Researcher: The target is a DUF1492 domain-containing protein from Eubacteriales, possibly just one domain of it.

Target sequence: MESAILDIIELENEISKDVVELVALKKEIVEVIKQVGNTEYQTLLEERYLCFITWEQIAVDMGYELRYIHKLHGKALEEVKVPASYEGGHEMT

Starting binder: QSHLERAREYLEKGKEAKEEGDIQEALDYLEEALYELAEAGSIRGAVMAPKLTLFVLRGEEEEAREEFDKIVESIEKLLEILEAAAQ

Modelled complex:
Amino acid sequence: MESAILDIIELENEISKDVVELVALKKEIVEVIKQVGNTEYQTLLEERYLCFITWEQIAVDMGYELRYIHKLHGKALEEVKVPASYEGGHEMT
Amino acid sequence: QSHLERAREYLEKGKEAKEEGDIQEALDYLEEALYELAEAGSIRGAVMAPKLTLFVLRGEEEEAREEFDKIVESIEKLLEILEAAAQ
């Protein structure tokens, strides 16, 4: 009995923390996606990571085949990553 | 009804992709599993998806690989809870 009540209270607390964290995480994702200059890549990342749209529906929305959407996804990720990883280059070590 | 079944299928595909050495594909499948859990009503699944997204977007592959097993364990725990509630 007491264990079940404590589990319910703890779950409610975790849900509240999760909602606050979700908002903060989404804002951070928006900031990362904004650095992508390619509009098509940006649209793909927004639909996938801000709107929770499946790859199949993204393909429909953007007018591409699913395999091509996965190719675009890889290219979009490369564009996001390249600026961040460049400063860690080998030139001094 | 089959959000939970799809989530479990994606989880297994993610494990397979990890074993094949394709960490990006593995993380993509884990994110699909989390989306299905979110659709099944899991707010914790909904929060884990953007955490995984940030690992992917920021190029934190070393950290994502270290955390991969923990993410899988968390998905399995969420599936157990939701599958039990569906009984």

Modeller: All the structures and binding outcomes here are computational predictions, and none comes from an assay.

Researcher: If I introduce R44L/L54V into the binder, does predicted binding go down?

Modeller: Yes, it drops sharply. Both positions lie on the binder's third helix, where R44 forms a salt bridge with target D18 and L54 rests against target E28 and I29. Leucine cannot pair with an acid, and valine has less reach, but the mutant has no reliable pose, so the cause is uncertain. The starting binder remains the parent sequence.

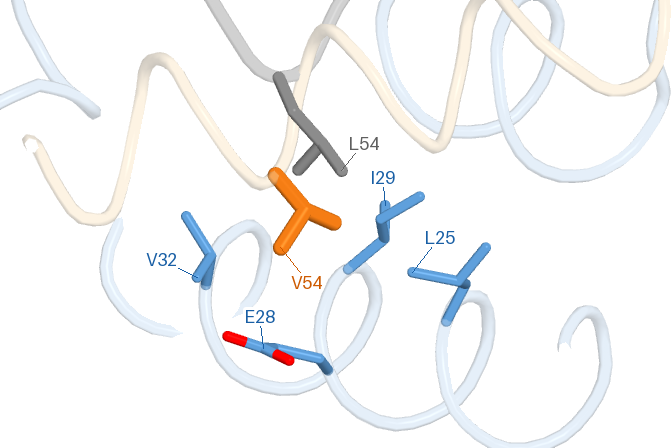
L54V near target L25, E28, I29 and V32, with the old side chain gray, the new one orange and target residues blue. These views use one predicted model apiece and draw its polar contacts as dashes; a bond that most other predictions lack is treated as absent in the text.

Researcher: Does E61A, on the fourth helix, improve predicted binding?

Modeller: No, it stays about the same. Alanine gives up the salt bridge to target K81 and finds no lasting contact, while binder D28 loses its bridge to target R48. Neither pairing seems essential, and the parent sequence stands.

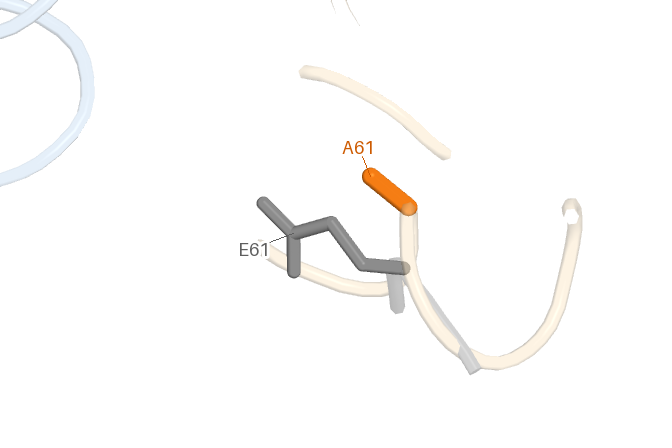
E61A, with the old binder laid onto the new pose and no target residue close enough to draw.

Researcher: Is V47K/L54F likely to be harmful to binding?

Modeller: Yes, it is predicted to bind worse, so it is dropped. Binder V47, on the third helix, sits against target D18, E21 and L22. A long, charged lysine there or a rigid ring at 54 might fit poorly, but the mutant's placement is too uncertain to tell.

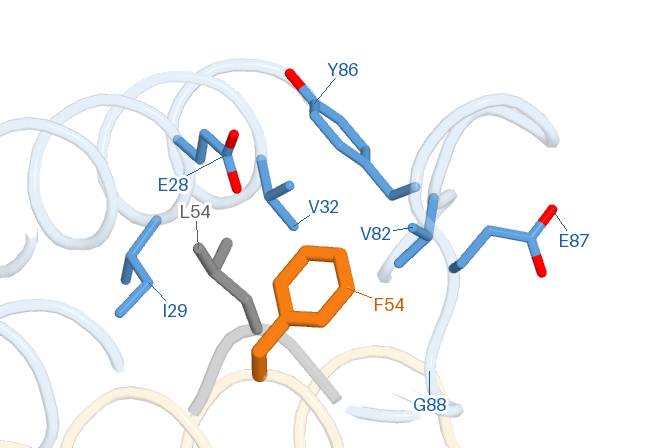
L54F with target E28, I29, V32, V82, Y86, E87 and G88.

Researcher: Does L57M/R58S, further along the third helix, weaken modelled binding?

Modeller: No, it looks essentially unaffected. Methionine keeps leucine's contacts with target Y49 and V80 and trades V32 for I33. Serine loses arginine's salt bridge to target E28 and only grazes target V82. Binder L54 picks up target Y86, while binder D28 again loses its bridge to target R48. Gains and losses may cancel, and the parent sequence is unchanged.

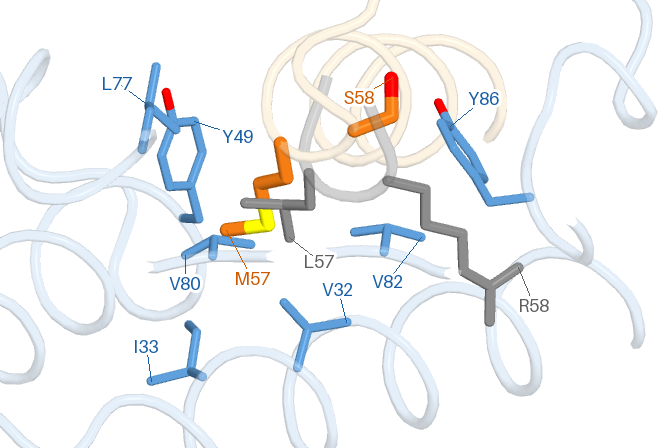
L57M/R58S with target V32, I33, Y49, L77, V80, V82 and Y86.

Researcher: If I put E31L into the second helix, does predicted binding fall?

Modeller: No, it rises a great deal. Both glutamate and leucine lie against target Y49, so the partner is the same and the chemistry differs. Pressing a carboxylate against an aromatic ring probably costs it water with little in return, whereas leucine offers a nonpolar surface. E31L joins the parent sequence.

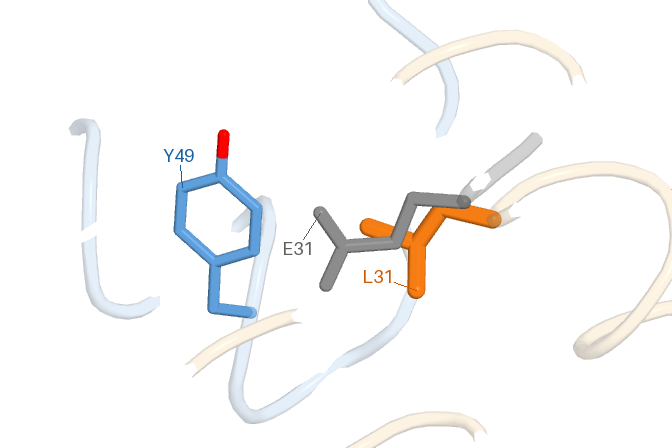
E31L beside target Y49.

Researcher: Does E32Q, next door, make the modelled binder bind better?

Modeller: No, predicted binding is about level. Glutamate's salt bridge with target R48 becomes simple packing by glutamine. A neutral side chain of similar size appears to suffice, though the parent sequence keeps E32.

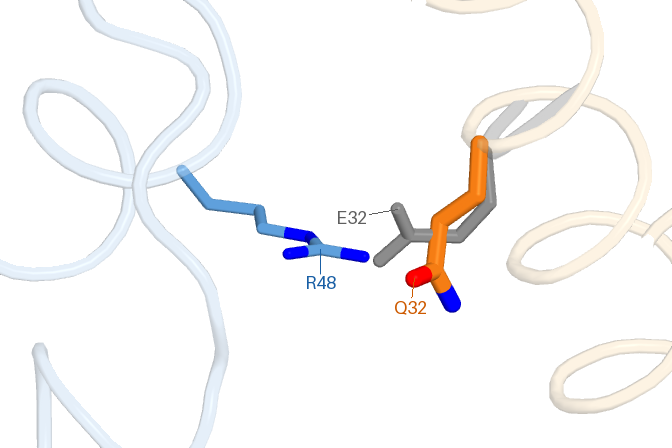
E32Q beside target R48.

Researcher: Is V56I/L82E likely to hurt binding?

Modeller: No, it is predicted to help. On the third helix, V56 leans on target L77, while the larger isoleucine lightly brushes target Y49, L77 and K81. Binder position 82, on the fourth helix, has no consistent target contact either way. These contacts don't explain the gain, and neither mutation can be credited alone. Both enter the parent sequence.

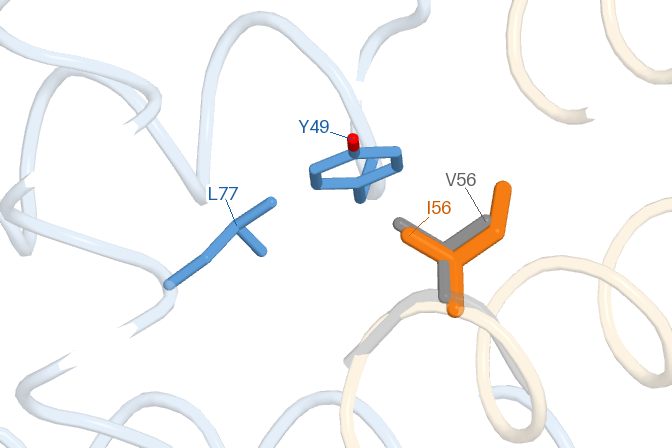
V56I with target Y49 and L77.

Researcher: Does V47F/L54N weaken predicted binding?

Modeller: Yes, severely. Position 47 shifts from target D18 and E21 to L22, and position 54 from target E28 and I29 to L25. Binder L57 trades target V32 for I29, binder I43 leaves target D18, and binder P50 leaves target L25. The third helix seems to sit differently, perhaps because the ring is too bulky or asparagine too polar for this largely hydrophobic groove. The pair is dropped.

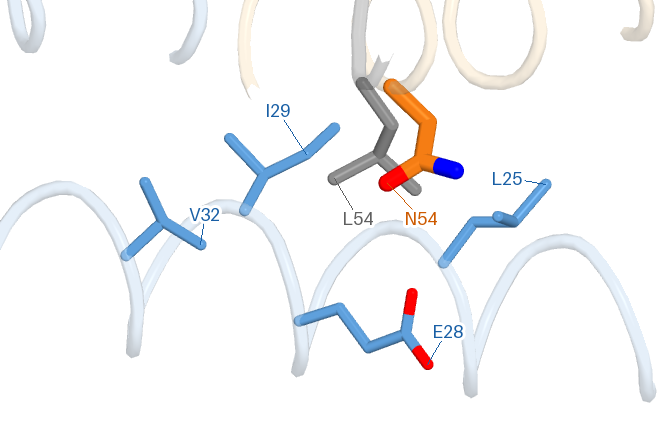
L54N with target L25, E28, I29 and V32.

Researcher: If I introduce R58I, does predicted binding go down?

Modeller: No, it holds steady. Arginine's packing and salt bridge with target E28 give way to isoleucine lying against target V32 and Y86. Nonpolar contact may make up for the lost charge pair. The parent sequence retains R58.

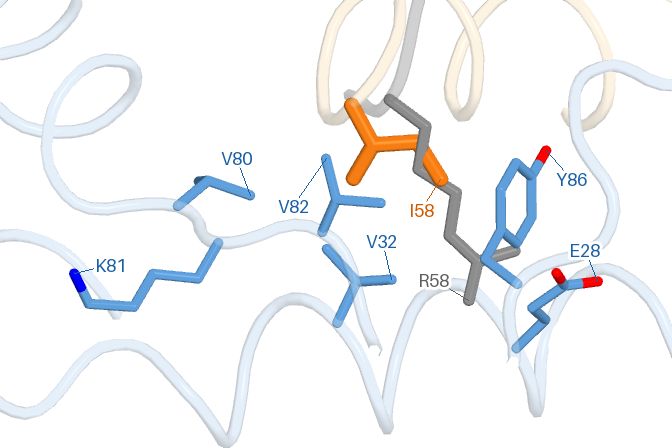
R58I with target E28, V32, V80, K81, V82 and Y86.

Researcher: Does Y35F/R44F give better predicted binding?

Modeller: No, far worse, and neither mutation is kept. On the second helix, phenylalanine at 35 still meets target F52, but lacks the hydroxyl available for hydrogen bonding to the target's R48 backbone, a bond seen in the starting complex. R44 only skims target D18 in this parent sequence, and F44 makes no lasting contact. Binder V47 also loses target E21. Removing the hydroxyl or the positive charge could matter, but these modest contact changes don't account for so large a fall.

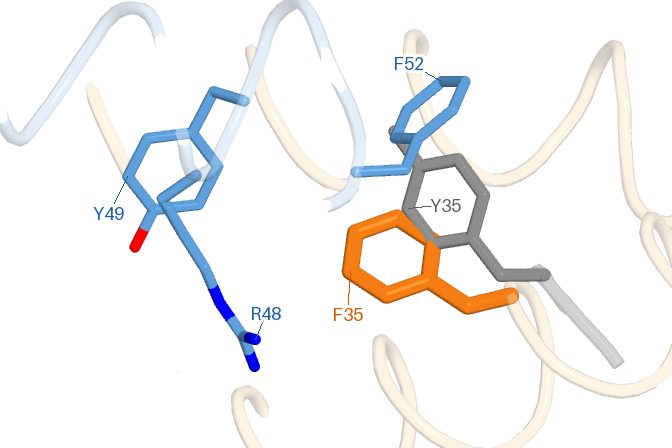
Y35F with target R48, Y49 and F52.

Researcher: Is R58K likely to be harmful?

Modeller: No, it is predicted to be neutral. Lysine preserves the salt bridge with target E28, though not arginine's packing against it. Together with the serine and isoleucine mutants, this suggests a permissive position. The parent sequence stays as it is.

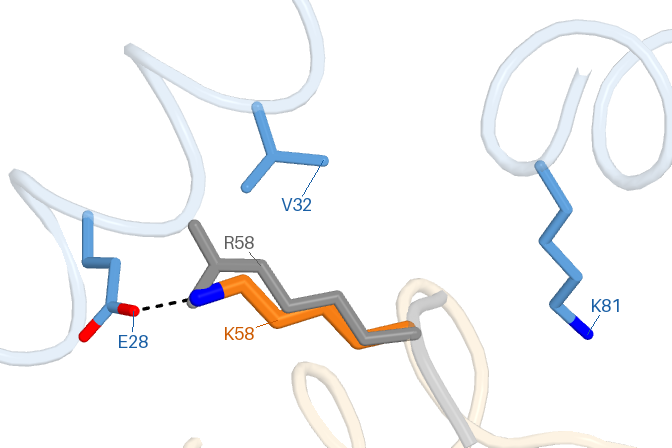
R58K with target E28, V32 and K81.

Researcher: Does P50Y, in the third helix, weaken modelled binding?

Modeller: No, it strengthens it. Proline reaches only target L22 and L25, while tyrosine keeps both and adds target K26, I29, L50 and F52. Binder A38 and A46 now meet target F52, and binder V47 meets target L22. The ring appears to fill a mostly hydrophobic pocket and settle its neighbours against the target. P50Y goes into the parent sequence.

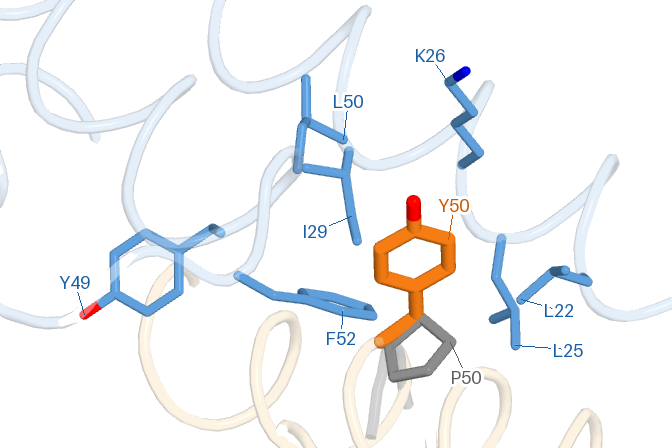
P50Y with target L22, L25, K26, I29, Y49, L50 and F52.

Researcher: If I introduce D28S/K51F, does predicted binding decline?

Modeller: Yes, it drops. On the second helix, serine keeps aspartate's hydrogen bond to target W55, but the salt bridge to target R48 becomes a hydrogen bond. On the third, K51 pairs with target E21 and lies along L25, whereas phenylalanine only grazes L25. Binder E32 gains a contact with target T54. Earlier mutants tolerate losing the D28 bridge, which points tentatively to K51F, though it is not isolated. The pair is left out.

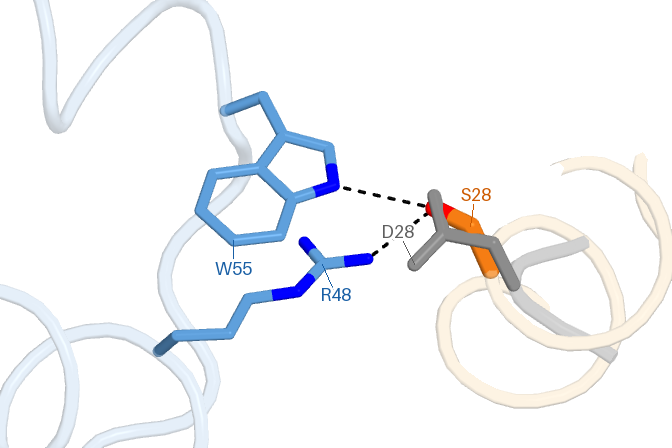
D28S with target R48 and W55.

Researcher: Does L31K/E32R improve predicted binding?

Modeller: No, it is much worse, so the parent sequence stands. Lysine still lies on target Y49, but returns a charge to the spot where leucine outperforms glutamate. Arginine at 32 loses the salt bridge to target R48 and has no stable contact, and binder D28 loses its hydrogen bond to target W55. Since glutamine is tolerated at 32, repulsion from R48 or the charge at 31 seems a likelier cause than the missing bridge.

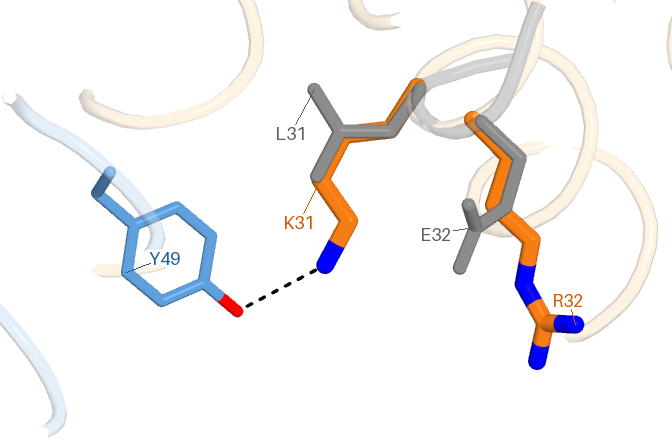
L31K/E32R near target Y49, with the old binder laid onto the new pose.

Researcher: Is L54M likely to harm binding?

Modeller: No, the prediction is about the same. Methionine rests against target E28 and I29 just as leucine does, plausibly because it is similarly sized and nonpolar. The parent sequence keeps L54.

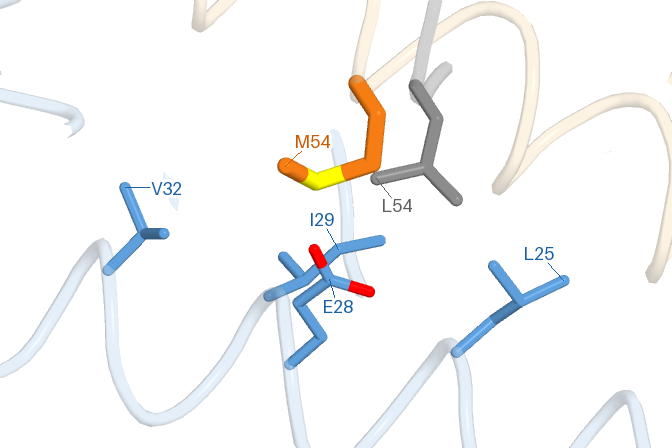
L54M with target L25, E28, I29 and V32.

Researcher: Does Y50I weaken predicted binding?

Modeller: Yes, by a wide margin. Isoleucine holds on to target L25, K26, I29 and F52 but misses target L22 and L50. Being hydrophobic seems not to be enough, and the pocket probably needs the length and flat face of the ring. Y50 stays.

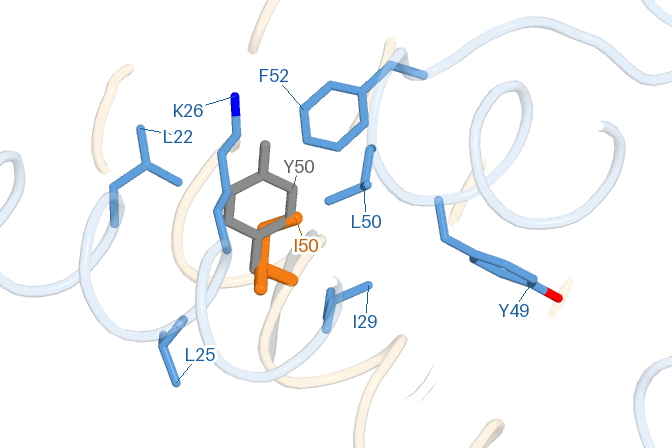
Y50I with target L22, L25, K26, I29, Y49, L50 and F52.

Researcher: Which design comes out best overall?

Modeller: The one carrying E31L/P50Y/V56I/L82E. It is predicted to bind far better than the starting binder, with a confidently modelled interface.

Final binder: QSHLERAREYLEKGKEAKEEGDIQEALDYLLEALYELAEAGSIRGAVMAYKLTLFILRGEEEEAREEFDKIVESIEKLLEIEEAAAQ

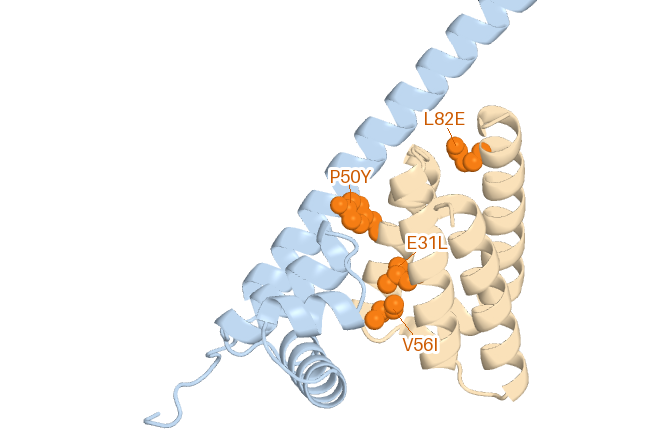
The whole final complex, with the target pale blue, the binder pale orange and the side chains that differ from the start as orange spheres.

Researcher: What does this target want from a binder?

Modeller: The predictions favor a hydrophobic core spread across the binder's second and third helices. That means leucine at 31 against target Y49, and tyrosine at 50 in the pocket lined by target L22, L25, K26, I29, L50 and F52. Leucine or methionine suits 54, against target E28 and I29. Binder V47, I56 and L57 extend the nonpolar face, and Y35 covers target R48 and F52, although I56 is favored only in company with E82.

Around that core, the best model has complementary charges, with binder D28 and E32 facing target R48, and binder R44 and K51 facing the target's acidic D18 and E21 patch. Some salt bridges look optional, since 32 accepts glutamine, 58 takes varied side chains and 61 accepts alanine.

The predictions most directly disfavor glutamate at 31 and proline or isoleucine at 50. With less certainty, because these mutations come in pairs, they argue against positive charge at 31 and 32, long or bulky residues at 47, valine, phenylalanine or asparagine at 54, removing the hydroxyl at 35 or the acid at 28, and hydrophobic replacements for R44 and K51.